Client: The target is a YbjN domain-containing protein from Actinomycetota. Its site mixes aromatic and aliphatic side chains with acids and bases, so a binder must cover greasy surface without stranding a charge away from water.

The target sequence is: MADDTAAAHVPDDPYADDPPTTPEELGRIEALVDAWAARELADNPVVAAVERGDESGVRRWFVRVHGEEKDVSTIWLTLRQRTLHYETYVMPAPEENHARFYEHLLRRNIALTGVAFAIGIEDAVFLHGAIPARTVDEVALDRILGVVYATVEQCFRPALRIGYASRFA

The starting minibinder, 67 residues long, is: MKRILTAKSTLPEVFAEALSRLVSKYEKKIKEASGDSEKVSELIKEFEQKIKLLELMYKVVQRYESN

Consultant: It meets the target with an N-terminal loop and two helices. Every structure and every verdict on binding here is computed, not measured.

Client: Take the binder mutations T6I and Y64R. The loop threonine touches target V50, and the tyrosine, on the second helix, lies against target W76, Y89, I121 and F126.

Consultant: Predicted affinity increases, making this variant the incumbent. I6 reaches target D34 and R52 as well as V50, while binder R64 stays against target W76 and forms a salt bridge with E87. Broader loop packing or the new charge pair could be responsible.

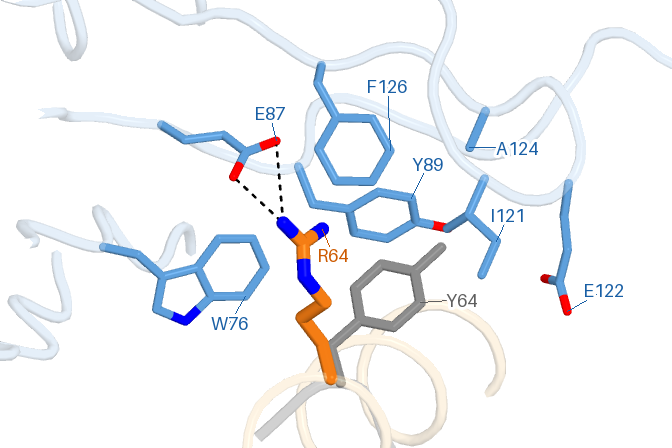
Y64R beside target W76, E87 and Y89, with the old side chain gray, the new one orange and target residues blue. Only one of the repeated predictions is pictured each time, with dashes for its possible hydrogen bonds; some don't hold up in repeat predictions, and the text doesn't count them.

Client: What about R3S and Q49L? The loop arginine grazes target R52; the glutamine, on the second helix, hydrogen-bonds to target R167 and touches F168.

Consultant: The calculation favors the pair, and both carry forward. S3 remains marginal, but L49 settles among target L160, Y164, R167 and F168, and binder E42 and E46 gain salt bridges to target R161 and R157. Covering that largely hydrophobic patch plausibly helps, though leucine's contribution is not isolated.

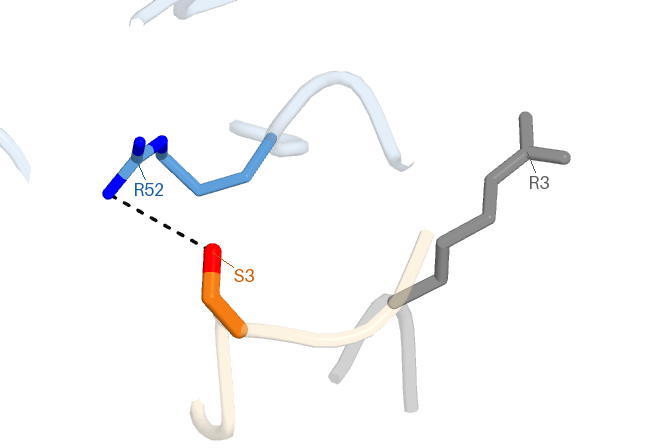
R3S near target R52, with the old binder laid onto the new pose.

Client: And E17S with V60Y? The first-helix glutamate rests on target H66, the second-helix valine on target Y89.

Consultant: Predicted affinity is about level, so the incumbent stays. Y60 spreads over target W76, Y89, I121 and F126, while S17 nearly lets go of target H66. The effects may cancel, or both may be small.

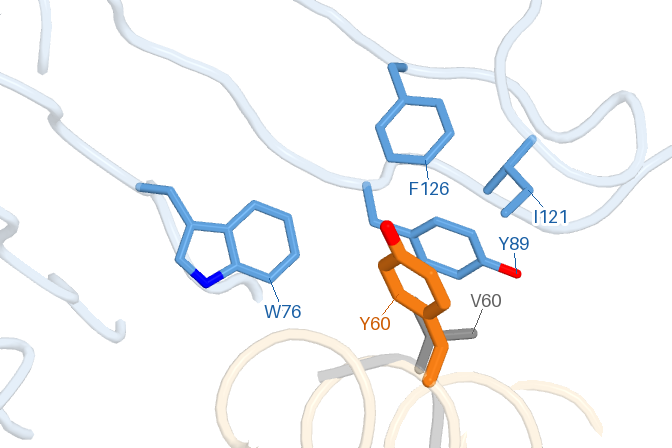
V60Y with target W76, Y89, I121 and F126.

Client: K25R and L56M? The first-helix lysine engages target D71 and the E68 backbone; the second-helix leucine brushes target P92.

Consultant: The calculation has no clear preference. Arginine keeps both interactions and adds a salt bridge to target E68, and methionine rests on P92. Lysine probably already suits this acidic loop.

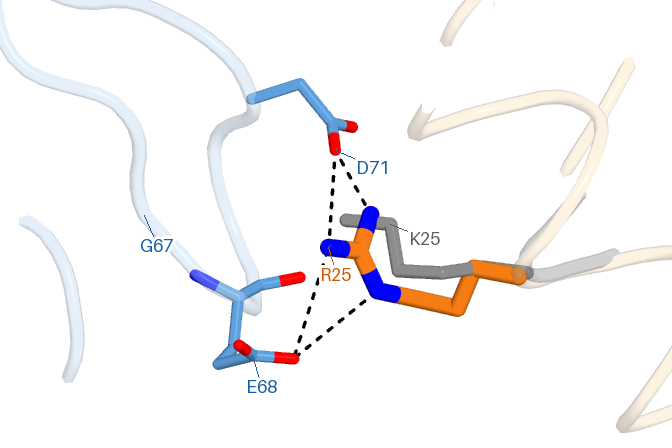
K25R with target G67, E68 and D71.

Client: How do I51K and M57D fare, both on the second helix? The isoleucine has no lasting partner, and the methionine lies against target K70 and Y89.

Consultant: They are expected to enhance affinity, and both join the incumbent. D57 keeps the Y89 contact and forms a salt bridge with target K70, while K51 stays unengaged. A polar group may suit the lysine's surroundings better than methionine does, though an indirect effect of I51K remains possible.

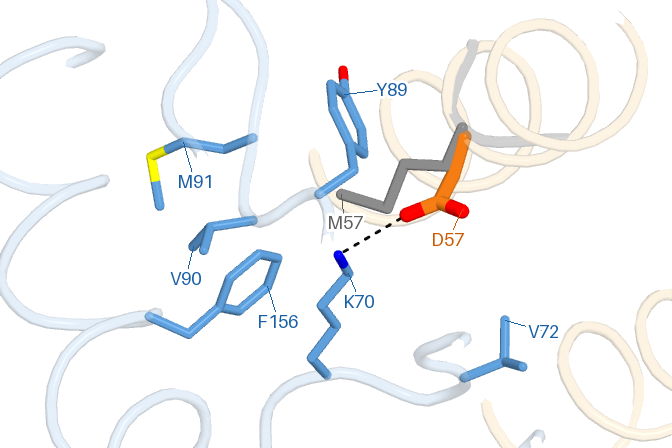
M57D with target K70, V72 and Y89.

Client: Consider L5E and K52Q. The loop leucine covers target D34, A37, A38 and V50; the second-helix lysine pairs with target E95 but sits near R167.

Consultant: Predicted affinity hardly moves, and neither is kept. E5 pairs with target R52, and Q52 hydrogen-bonds to target R167. New polar contacts and reduced repulsion may offset what is surrendered.

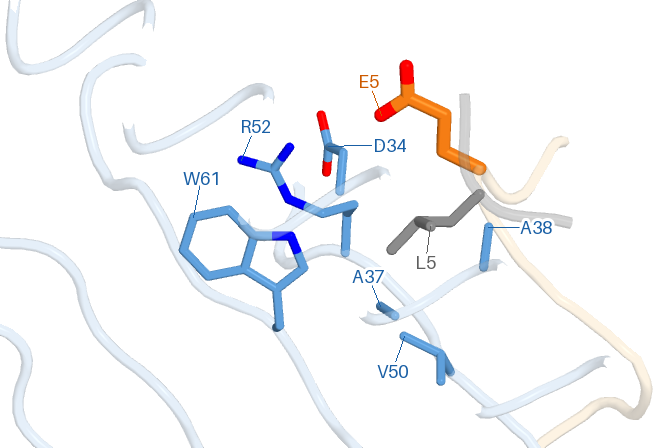
L5E with target D34, A37, A38, V50 and R52.

Client: K8R with E48N? The loop lysine touches target L41 and hydrogen-bonds to its backbone; the second-helix glutamate makes no consistent contact.

Consultant: The variant ties with the incumbent. R8 adds a hydrogen bond to the target V47 backbone, and N48 remains unengaged. An exposed hydrogen bond may offer little over one to water.

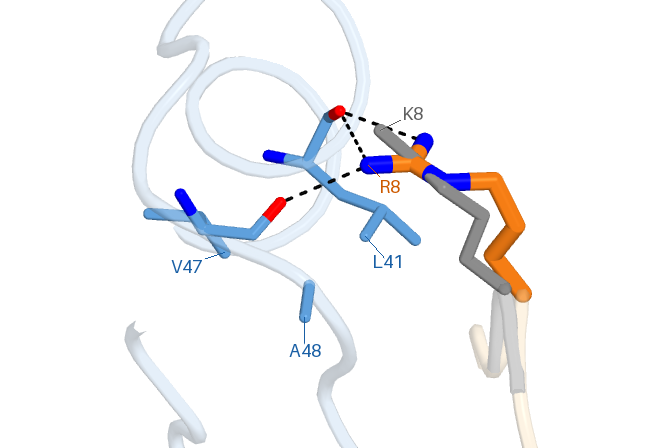
K8R with target L41, V47 and A48.

Client: What of I4N and V14Y? The loop isoleucine has no regular partner, while the first-helix valine sits on target A48 and R64.

Consultant: No real change in affinity is expected. Y14 extends to target H66 and V72 and hydrogen-bonds to the V65 and S73 backbones; N4 skims target E51 and R52. The contacts do not explain why this larger footprint gains nothing.

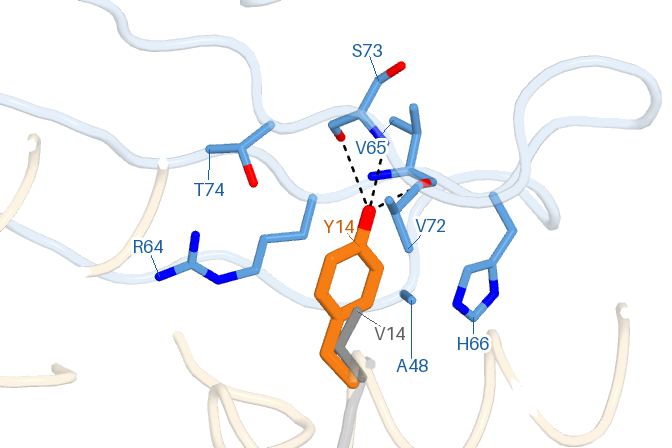
V14Y with target A48, R64, V65, H66 and S73.

Client: E17D and N67H? The glutamate leans on target H66, and the terminal asparagine just reaches target E55.

Consultant: The calculation is indifferent. D17 hydrogen-bonds to H66 and H67 lies against E55, while binder V14 leaves target A48. These look like minor exchanges at the rim.

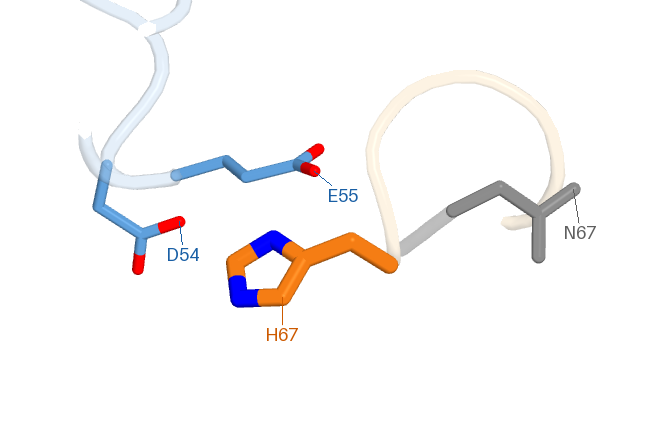
N67H with target D54 and E55.

Client: Take V61N and E65Y, late in the second helix. Both old residues touch target W76; the glutamate also hydrogen-bonds to it, contacts F62 and pairs with target R64.

Consultant: Predicted affinity holds steady. N61 hydrogen-bonds to target R64 and T74, and Y65 spans target F62, T74, W76, E87 and Y89. The glutamate's salt bridge disappears, however, and binder R64 leaves W76, suggesting an even trade.

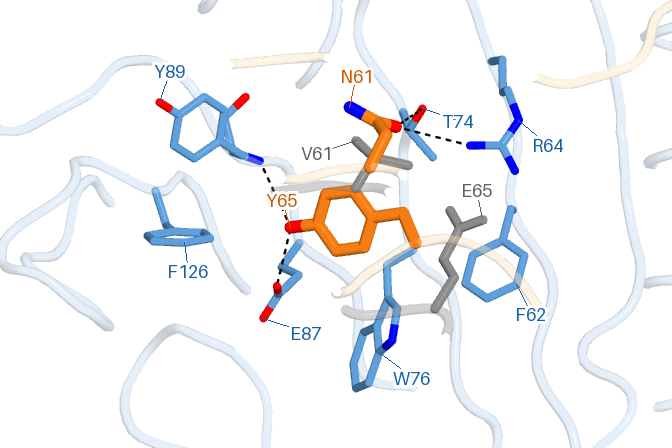
E65Y and V61N with target F62, R64, T74, W76, E87 and Y89.

Client: And A7G with S9M in the loop? The alanine lightly contacts target L41 and V50, the serine target A48 and A49.

Consultant: They are neither favored nor disfavored by the calculation. G7 makes a backbone-to-backbone hydrogen bond with V50, and M9 covers A48. Binder K8 and V14 lose packing, which may cancel the benefit.

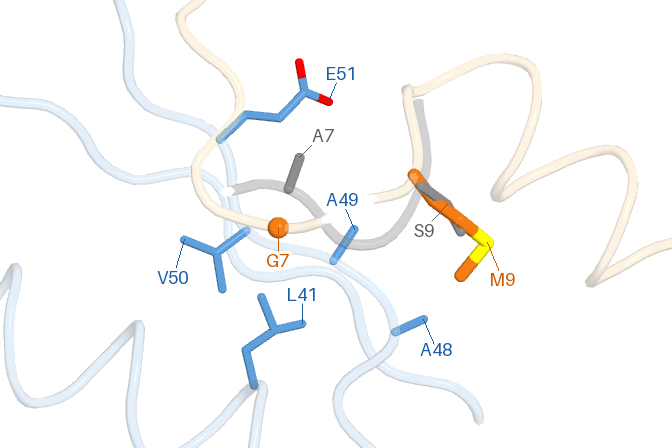
A7G and S9M with target L41, A48, A49 and V50.

Client: Suppose A7G comes with K8R, replacing that same alanine and the lysine that holds target L41.

Consultant: Expected affinity is essentially unchanged. G7 only grazes the target, and R8 finds no stable partner. Neither repeats its earlier hydrogen bonds, so this loop's contacts seem to depend on context.

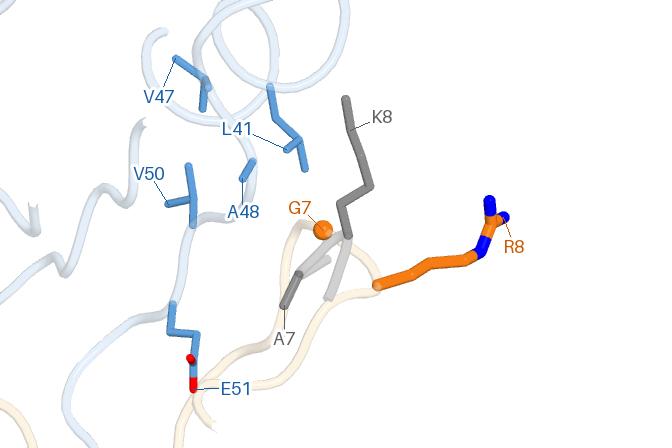
K8R and A7G with target L41, V47 and V50.

Client: K2I and K50D? The loop lysine brushes target E30 and R52; the second-helix lysine engages the side chain and backbone of target E69.

Consultant: The prediction is a draw. I2 is unengaged, and D50 pairs with target R157 but approaches the like-charged target D71. Binder E46 loses its own bridge to R157, so charge pairing seems merely redistributed.

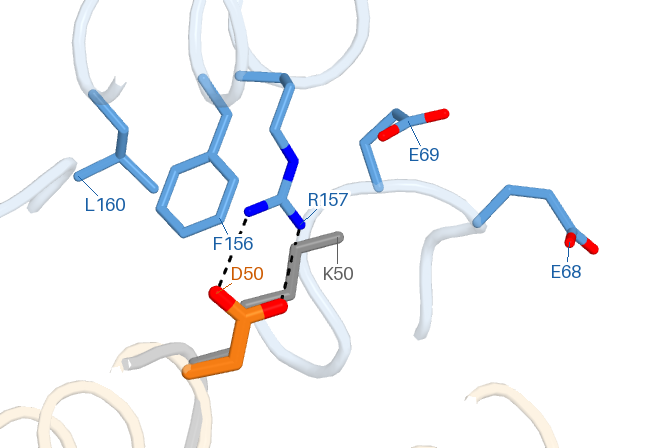
K50D with target E68, E69 and R157.

Client: What about K25L and L49F? The lysine holds target D71 and the E68 backbone; the leucine sits among target L160, Y164, R167 and F168.

Consultant: Predicted affinity decreases, and the incumbent stands. L25 loses hold of the target, F49 keeps leucine's neighbors, and binder K45 releases target A169. Losing the link to the acidic loop is a likely cause, though phenylalanine's bulk may contribute.

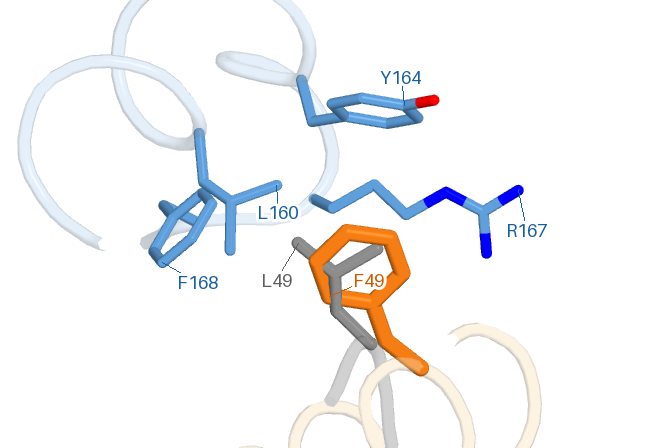
L49F with target L160, Y164, R167 and F168.

Client: L5M and D57P? The leucine covers target D34, A37, A38 and V50; the aspartate pairs with target K70 and touches Y89.

Consultant: The calculation strongly disfavors this variant. M5 retains only a glancing contact, with target E51, and P57 touches Y89 without the salt bridge. Proline lacks the amide hydrogen a helix needs, making it the likelier culprit, especially as the L5E variant is tolerated.

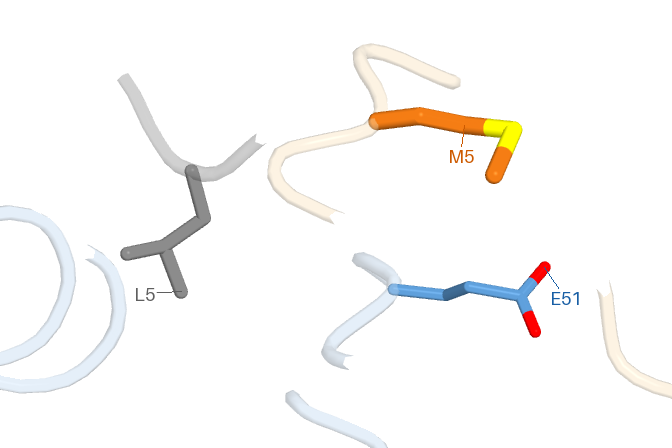
L5M near target E51, with the old binder laid onto the new pose.

Client: A7E with L54R? The loop alanine skims target L41 and V50, and the second-helix leucine skims target V72.

Consultant: Predicted affinity stays about the same. E7 lies against target E51 despite their like charges, and R54 remains at the fringe of V72. Both positions may be exposed enough for water to accommodate a charge.

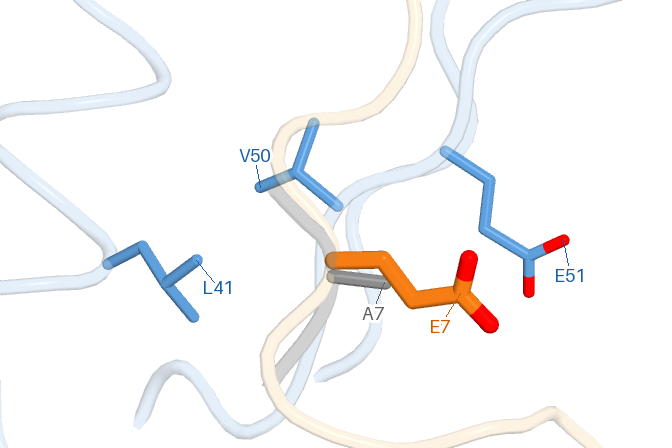
A7E with target L41, V50 and E51.

Client: And L49F with L53D? Binder L49 occupies the patch around target Y164, and L53, a helical turn along, touches target P92 and L160.

Consultant: This is expected to reduce affinity sharply. The binder shifts: D53 leaves target L160 to bond with K70 and Y89, F49 reaches target P92 and F156, and the first helix loses packing on target A48, H66 and V72. The other L49F variant suffers less, which points to the cost of a carboxylate on hydrophobic surface, although the mutations may act together.

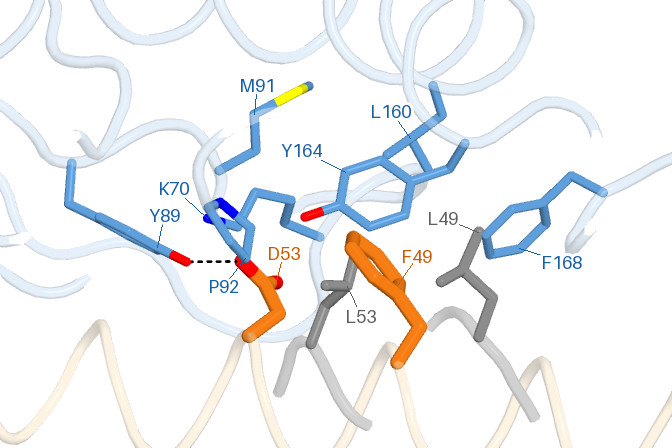
L49F and L53D with target K70, Y89, P92, L160 and Y164.

Client: How about I4V and D57Q? The loop isoleucine lacks a steady partner; the aspartate meets target K70 and Y89.

Consultant: The calculation rates it about equal to the incumbent. V4 grazes target R52, while Q57 keeps Y89 and hydrogen-bonds to the target V72 backbone. The K70 salt bridge therefore appears replaceable by another polar contact.

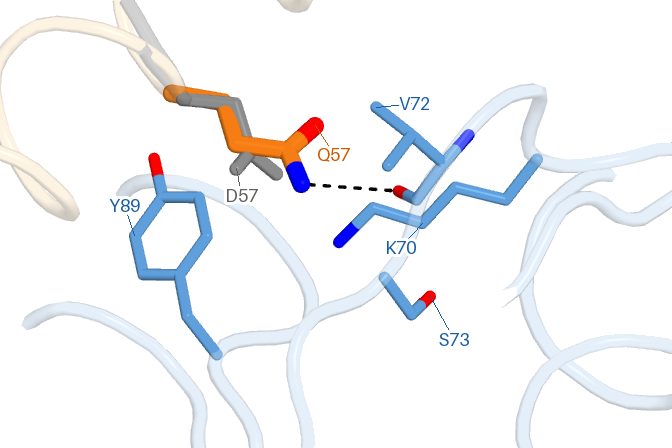
D57Q with target K70, V72, S73 and Y89.

Client: Which design comes out best overall?

Consultant: The incumbent carrying R3S, T6I, Q49L, I51K, M57D and Y64R, whose predicted affinity is far above the start's and whose interface is modelled confidently.

Its sequence is: MKSILIAKSTLPEVFAEALSRLVSKYEKKIKEASGDSEKVSELIKEFELKKKLLELDYKVVQRRESN

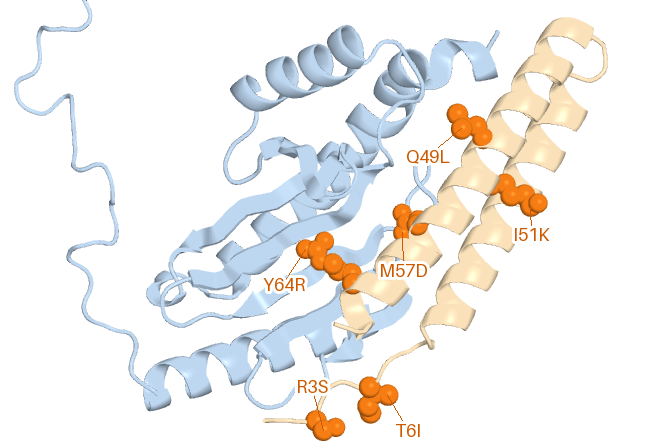
The final complex, with the target pale blue, the binder pale orange and side chains that differ from the start as orange spheres.

Client: What does this target want from a binder?

Consultant: The predictions favor a second helix that matches each patch it crosses. Leucines at binder positions 49 and 53 cover the hydrophobic surface around target L160. Position 57 takes a polar residue, aspartate or glutamine, beside target K70 and Y89. Arginine at 64 combines packing on target W76 with a bridge to E87, while binder V60, V61 and E65 contact the nearby aromatics. On the first helix, lysine or arginine at 25 complements target E68 and D71. The N-terminal loop is more permissive, with isoleucine at 6 part of a favored variant.

Because the mutations come in pairs, these assignments are inferences. The predictions argue against proline at 57, aspartate at 53 and leucine at 25, and phenylalanine at 49 appears only in disfavored variants. Simply adding contacts with larger side chains, such as tyrosine at 14, 60 or 65, brings no predicted gain in the combinations tried.